The target is a two-component system response regulator from Sphingobacterium, a member of a family that relays signals from sensor kinases. Its binding site combines a helical surface with neighbouring loops. The binder is a helical miniprotein of 72 residues.

Target sequence: MIPKYGHILLIEDDLDLATMLIDYLSNFGFDVSHAMSAEEGISYYKINKYDILVVDIQLPNWDGFQFVEYISQLNKNQFVLFLTARLSKPDRLKGLRLGGNDYITKPFDVEELSLKLQNYMVKQPVVCQLQLNIGDIKLDRNLLAIEFNDKSRQVVSPREFELWTFLASKPNIVLKREEILLALWGDNDYFLGRSLDVFICKIRKMLKRSRYVAIKTVYKVGFILEVDFNNCH

Starting binder sequence: SFKEMMMEKKRPWIFLYIEQKEKFRRELRRLKRLSKTSGKALREYYELRKEREKWLEMQRKKWKEIMRLINQ

Structure prediction before any mutation:
Amino acid sequence: MIPKYGHILLIEDDLDLATMLIDYLSNFGFDVSHAMSAEEGISYYKINKYDILVVDIQLPNWDGFQFVEYISQLNKNQFVLFLTARLSKPDRLKGLRLGGNDYITKPFDVEELSLKLQNYMVKQPVVCQLQLNIGDIKLDRNLLAIEFNDKSRQVVSPREFELWTFLASKPNIVLKREEILLALWGDNDYFLGRSLDVFICKIRKMLKRSRYVAIKTVYKVGFILEVDFNNCH
Amino acid sequence: SFKEMMMEKKRPWIFLYIEQKEKFRRELRRLKRLSKTSGKALREYYELRKEREKWLEMQRKKWKEIMRLINQ
């Protein structure tokens, strides 16, 4: 069955609970992968993509906060929903400092869990809209594809798609290299800068099919996605 | 769908499972802490662990039967 809402990685050492959650969530449109530990979860995360991480804080060895701290080094924009027996203010603040996270306390109603997950998949930021038009091109998040004026499409990686949406959200504005790197990778590392150049080069080549959208390098500063709104008809 | 309806009917049971599991966890933590200075607490700790495992076995059987009925 193709998942209706998304792919979840559940980090939970209670196999019985995990089985029940998988059974429940799968019947309501989620594809759920399960890891028994933080370490196993890291292994899965390195080779697969997940929309949401559902993470029990109380795990053997590495706890859920340590797991998410590690994941944040790989992807600072990963949404995490913590399962916890604790609602202490320090734990909530720690989770918020790790970025964009939510909590649900045990005991919890599986309906509450399901609704939180569904709401996240629906309430994406404006920049993350399912389709975004800019000039004569369309960005389709469902297909991870860029559609051009001639109706041709090109599928891109999730990272490439996020770069497309970030540039498209700020047309005709010079974006500094460090700004782009921090927004998409959360870091201004030398090796990430080289990856950015590769992605920009690919975007520039794709944009040769556009009449109204181009990307320009601003020497020693960054890049600008130029859009001609006045003649895009 | 029928499966979604049957799963919703079992939602209260899943909540009770989670609640009871948390009660076991809290009491086992308490007894383990006390067991460092009390032989009685150590014995109670192991007896409660046995009780939890028996209870878990019952829940697995119940859940398997629920899923069998849902999937028939």

On the target, the helices present L17, M20, Y24, F28 and V110 alongside acidic D16, D23 and E111, while the loops contribute D13, D14, Q58 and the stretch from K106 to D109. Every complex described here is a computed model, and every binding outcome a prediction rather than a measurement. Each variant is built on, and compared with, the best design so far, called the baseline.

## Variant 1

F15->I, L56->H and W63->M come together. In the binder's first helix, F15 lies against target P107, F108 and D109. In its second, L56 grazes target D16, while W63 rests on target M20 and hydrogen-bonds to D23.

The variant ranks lower and is set aside. It cannot be placed reliably on the target. Losing aromatic surface is a plausible cause, but no single replacement can be blamed.

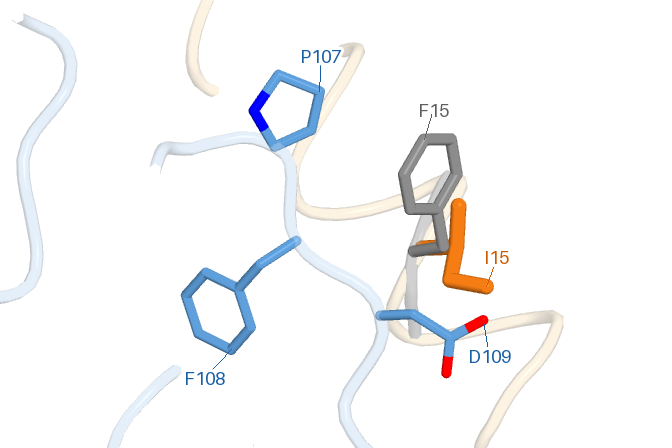
Binder F15->I overlaid on the earlier pose, with the old side chain gray, the new one orange, and target P107, F108 and D109 blue. Each close-up shows one of several predicted models, with close polar atoms joined by dashes; only those that persist from model to model count as bonds in the text.

## Variant 2

M67->R puts a positive charge on the binder's second helix, where methionine touches target D23.

The replacement is predicted to be tolerated, without gain, so M67 stays. Arginine could in principle pair with the aspartate, but the pose is too uncertain to tell.

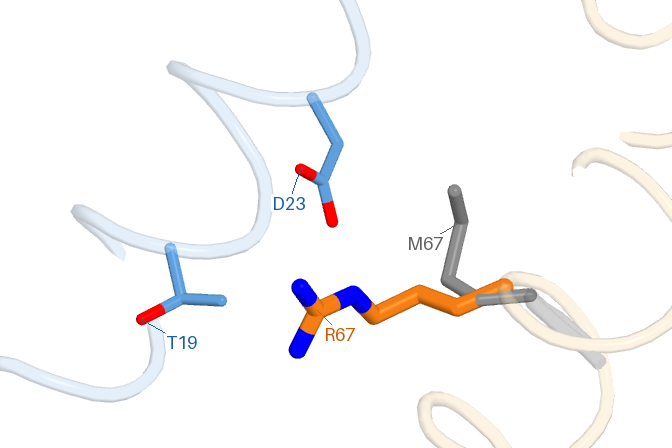
Binder M67->R beside target T19 and D23.

## Variant 3

E22->K reverses the charge of a first-helix binder residue that forms a salt bridge with target K106.

This is a poorer predicted binder, and E22 is kept. No dependable pose emerges; presumably a lysine facing another lysine turns attraction into repulsion.

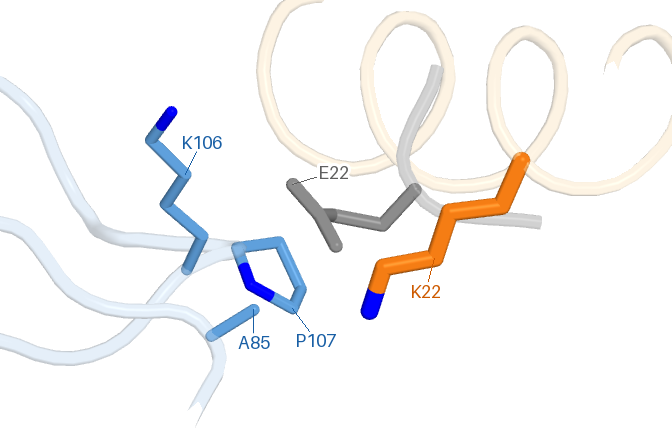
Binder E22->K near target A85, K106 and P107.

## Variant 4

R60->E reverses a charge on the binder's second helix, where the arginine is salt-bridged to target D16.

The replacement is predicted to be damaging and is dropped. The new geometry is unresolved, though a carboxylate would probably be repelled by this acidic edge of the site.

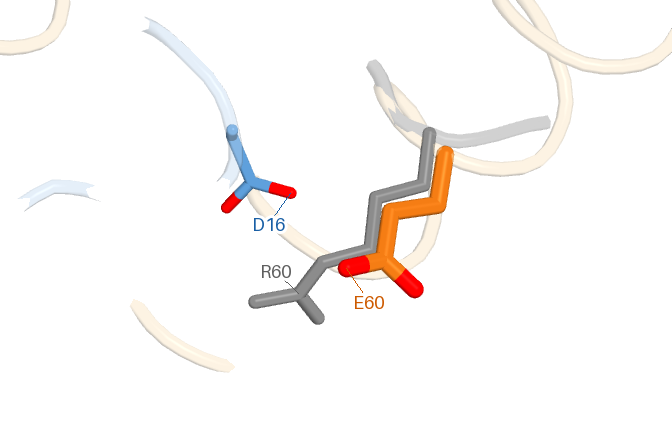
Binder R60->E overlaid on the earlier pose, with target D16.

## Variant 5

W13->F reduces the size of an aromatic side chain on the binder's first helix that sits against target M20.

The variant ranks far higher and becomes the baseline. F13 keeps the M20 contact, and its neighbours adjust: binder I14 reaches target M20, binder K10 pairs with target D23, and binder R11 meets target Y24. In exchange, binder E4 leaves target F28, binder E8 loses its hydrogen bond to target Y24, and R11 no longer packs against target D109. The smaller ring may let the helix settle better around the methionine.

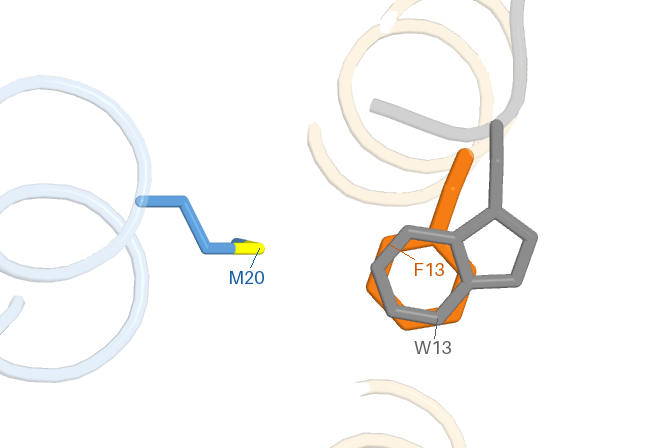
Binder W13->F against target M20.

## Variant 6

F15->W, I18->W and E22->L all face a target loop. Binder F15 covers target P107 and F108, binder I18 nestles among target L17, K106, P107 and F108, and binder E22 pairs with that same lysine.

The modelled interface deteriorates sharply, so the baseline stands. The tryptophans still reach the loop, but W18 loses target F108 and L22 has no stable partner. The binder shifts, taking its M7 away from target Y24, N27 and F28. Excess bulk and the missing salt bridge could both contribute.

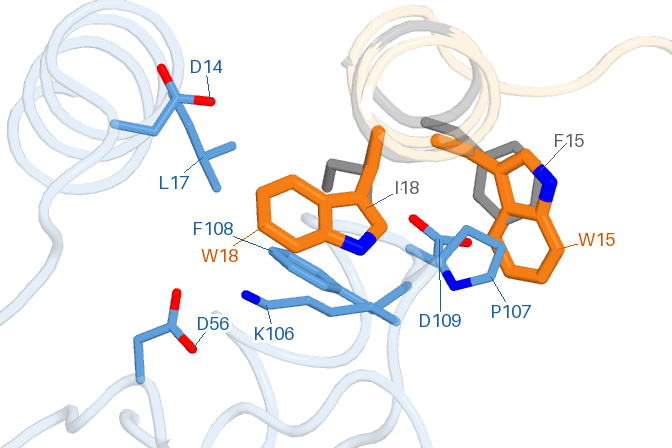
Binder I18->W and F15->W with target L17 and the loop from K106 to D109.

## Variant 7

M7->F is combined with K21->A. Binder M7 lies across target Y24, N27 and F28, while binder K21 forms a salt bridge with target D14.

The pair is predicted to be advantageous, and both replacements are carried forward. F7 touches the same residues as the methionine, and A21 only brushes D14. A ring may suit the aromatic patch, but the replacements are not separated here. The salt bridge is evidently dispensable in this combination.

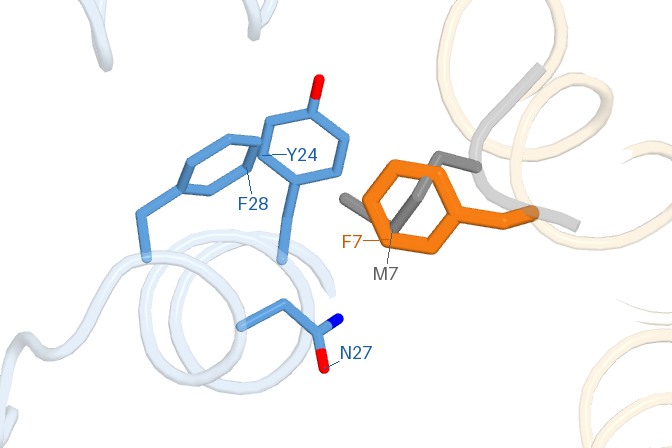
Binder M7->F with target Y24, N27 and F28.

## Variant 8

L56->A trims a second-helix binder residue that makes only glancing contact with target D16.

The ranking is essentially unchanged, and L56 remains. Alanine is just as marginal a contact, suggesting a peripheral position. A salt bridge appears between binder R52 and target D14 without evident net benefit.

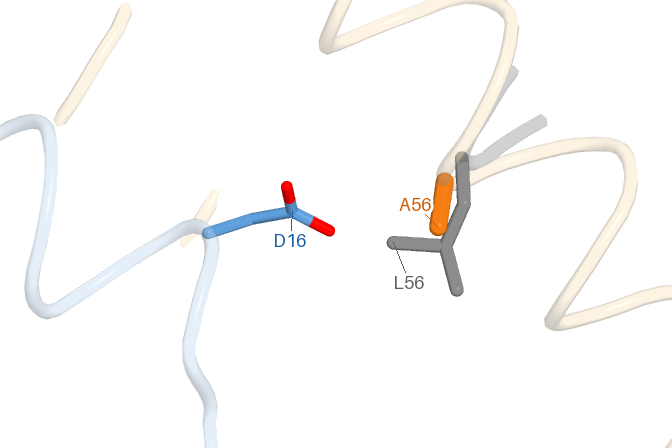
Binder L56->A near target D16.

## Variant 9

E19->L removes a charge where the binder's first helix leans on target P107.

The modelled interface neither improves nor deteriorates, so the baseline keeps E19. Leucine touches the same proline, which suggests that this contact does not need the carboxylate.

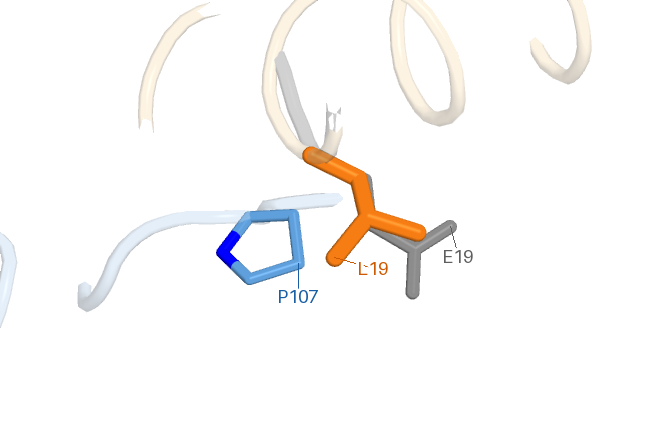
Binder E19->L beside target P107.

## Variant 10

F13->Y, F15->L and E22->Q alter the binder residues that meet, respectively, target M20, the P107 and F108 pair, and K106.

The result is a poorer predicted binder and is not kept. Each new side chain retains those neighbours, and binder I14 gains contact with target Y24, but neutral Q22 cannot form the salt bridge. That loss is a reasonable suspect, although the added hydroxyl or the smaller leucine could also matter.

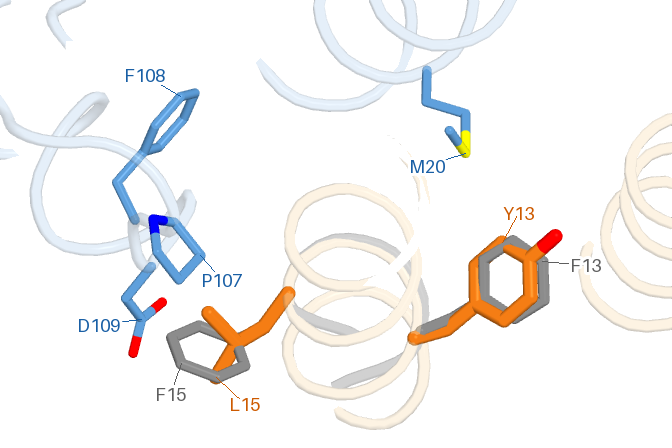
Binder F15->L and F13->Y with target M20, P107, F108 and D109.

## Variant 11

Here the replacements are Y17->K, E19->F and E22->D. Binder Y17 hydrogen-bonds to target D14 and spreads over D16, L17 and M20. Binder E19 and E22 meet target P107 and K106, respectively.

The variant ranks far lower and is discarded. Without a trustworthy pose, the explanation is tentative: lysine lacks the tyrosine's broad ring, and aspartate, though still negative, may be too short to pair well with target K106.

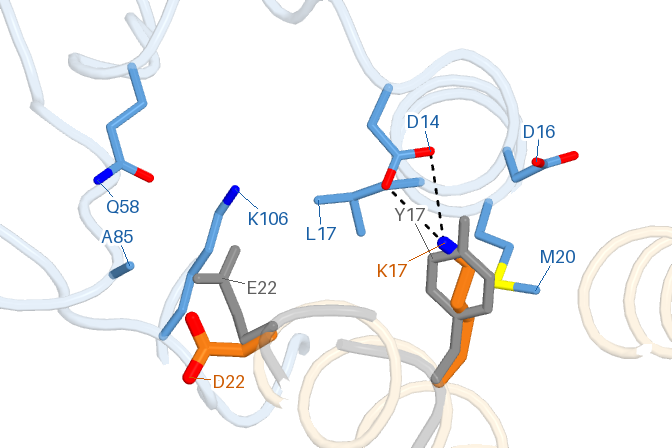
Binder Y17->K and E22->D with target residues including D14, L17, M20 and K106.

## Variant 12

F7->V places a small branched side chain where the binder's ring meets target Y24, N27 and F28.

Valine is predicted to be tolerated, though the baseline retains F7. V7 makes no persistent contact, and binder R25 loses its hydrogen bond to target Q58. The contacts do not explain the unchanged ranking, which cautions against crediting F7 alone for variant 7.

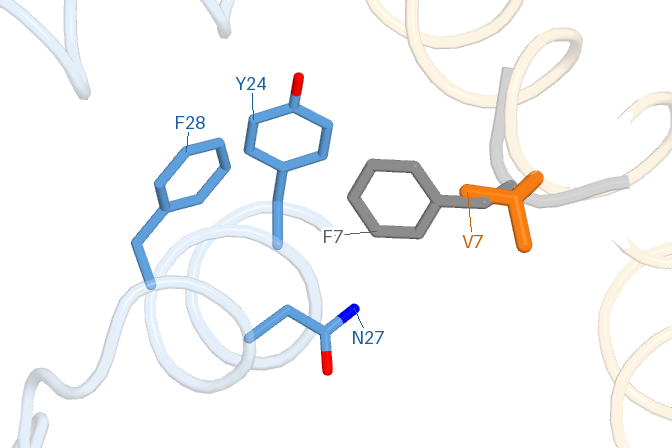
Binder F7->V with target Y24, N27 and F28.

## Variant 13

R11->Y replaces a first-helix binder arginine that lies along target Y24 and V110 and forms salt bridges with target D109 and E111.

The modelled interface deteriorates, and the tyrosine is not adopted. Y11 hydrogen-bonds to D109 but gives up the other partners, while binder K10 loses target D23 and Y24. A flexible, positive side chain probably suits this acidic corner better than a neutral ring.

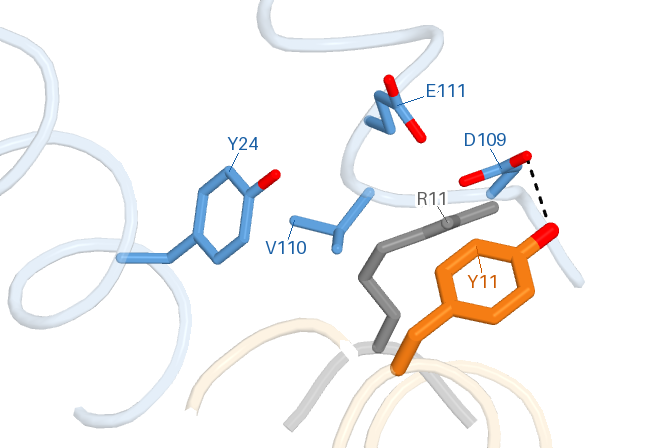
Binder R11->Y among target Y24, D109, V110 and E111.

## Variant 14

Y17->K, I18->V and M67->K involve both binder helices. Y17 covers target D14, D16, L17 and M20; binder I18 sits between target L17 and the K106 loop; and binder M67 touches target D23.

The combination is predicted to be severely damaging, leaving the baseline as it is. The model finds no convincing placement. Y17->K is shared with variant 11, which points to the tyrosine, but it is never tested alone, and shortening binder I18 may also loosen the packing.

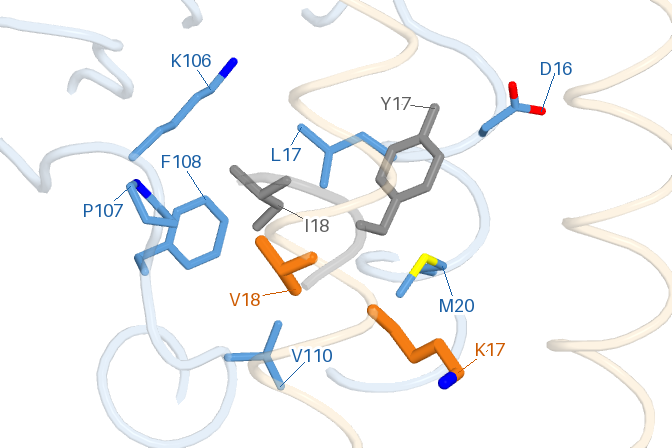
Binder I18->V and Y17->K with target residues including L17, M20, K106 and F108.

## Variant 15

F7->D, E19->D and R25->P run along the binder's first helix. The original residues contact, in turn, the target's Y24, N27 and F28 patch, its P107, and its Q58, the last through a hydrogen bond.

This much poorer predicted binder is set aside. Binder D7 hydrogen-bonds to target Y24, binder D19 still meets the proline, and binder P25 has no lasting contact. A charge beside aromatic rings may be costly, and proline, lacking a backbone amide hydrogen, may disturb the helix.

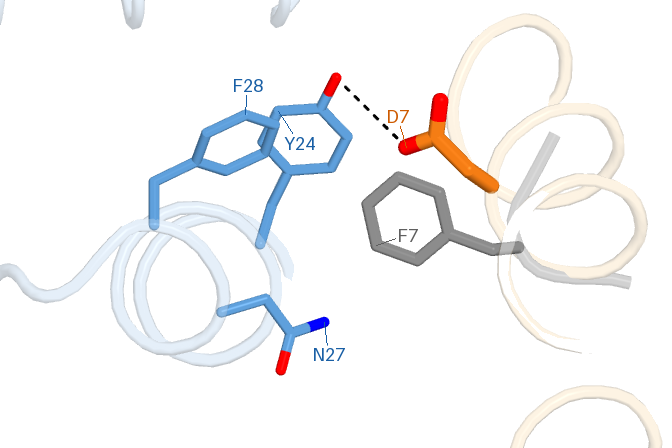
Binder F7->D beside target Y24, N27 and F28.

## Variant 16

E22->F and W63->V change the binder's salt-bridge partner for target K106 and the ring that covers target M20 and D23.

The variant ranks far below the baseline, and neither replacement is retained. Its pose is indeterminate. Removing charge pairing on one helix and broad packing on the other likely accounts for the fall, in unknown proportions.

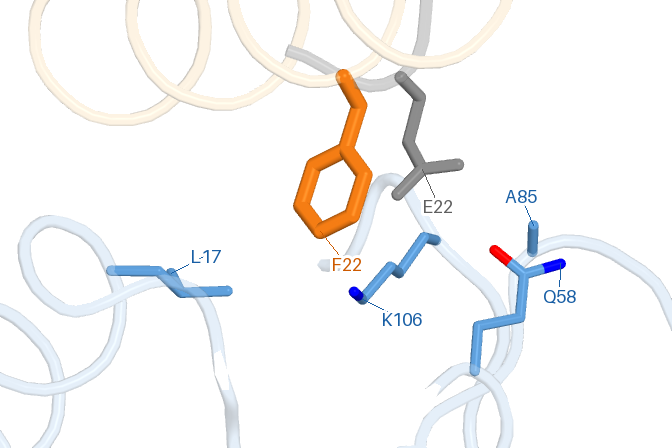
Binder E22->F overlaid on the earlier pose, with target L17, Q58, A85 and K106.

## Variant 17

K10->M, R11->K and I70->Y are made together. Binder K10 pairs with target D23 and touches Y24, and binder R11 bridges target D109 and E111. I70, near the end of the binder's second helix, has no regular partner.

The modelled interface improves, and all three replacements enter the baseline. M10 rests on target Y24, while K11 keeps the packing against target Y24 and V110 and the salt bridge to E111. Binder Y70 now hydrogen-bonds to target N27. Binder I14 also reaches target Y24, and binder W63 regains its hydrogen bond to target D23. These additions may outweigh the lost salt bridges, though no replacement can be credited individually.

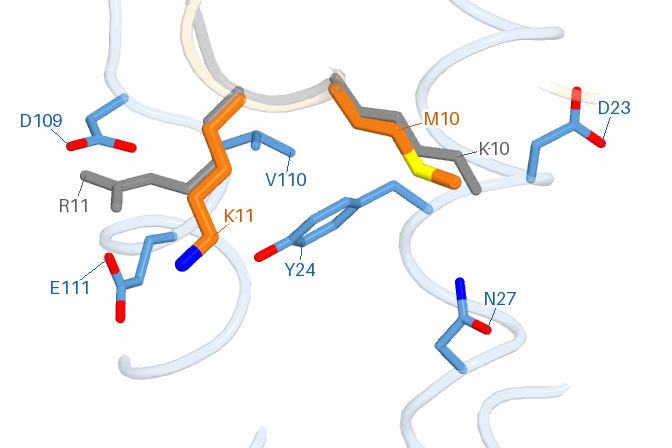
Binder R11->K and K10->M with target D23, Y24, N27, D109, V110 and E111.

## The resulting design

Variant 17 is the best design overall and a far better predicted binder than the start, with a confidently modelled interface. It carries M7->F, K10->M, R11->K, W13->F, K21->A and I70->Y.

Final binder sequence: SFKEMMFEKMKPFIFLYIEQAEKFRRELRRLKRLSKTSGKALREYYELRKEREKWLEMQRKKWKEIMRLYNQ

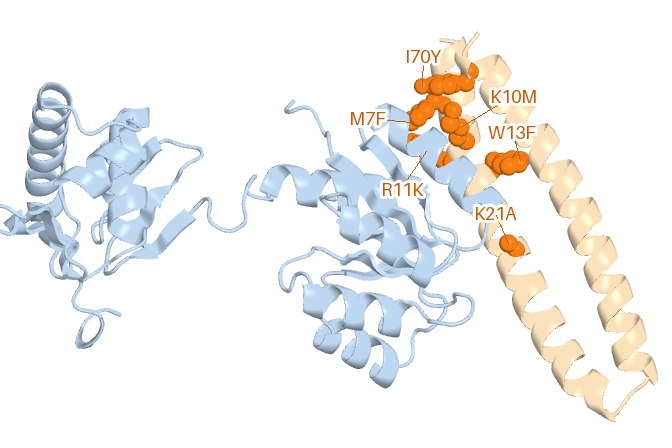
The final complex, with the target pale blue, the binder pale orange, and side chains that differ from the start as orange spheres.

The predictions favor a closely fitted hydrophobic centre, with binder F13, I14, F15, Y17 and I18 covering target L17, M20, P107, F108 and V110, and binder W63 joining from the second helix. Phenylalanine rather than tryptophan at binder position 13 is the clearest preference; support for the others comes from contacts or combined replacements.

Around that centre, the models favor complementary charges on the binder: glutamate at 22 for target K106, arginine at 60 for target D16, and lysine or arginine at 11 for target E111. Binder M10 and Y70 fit beside target Y24 and N27, while binder positions 7, 19, 56 and 67 allow some variation. The things to avoid are charge reversal at 22 or 60 and tyrosine at 11, and, less certainly, oversized rings at 15 and 18, loss of the aromatics at 17 and 63, and proline within the first helix.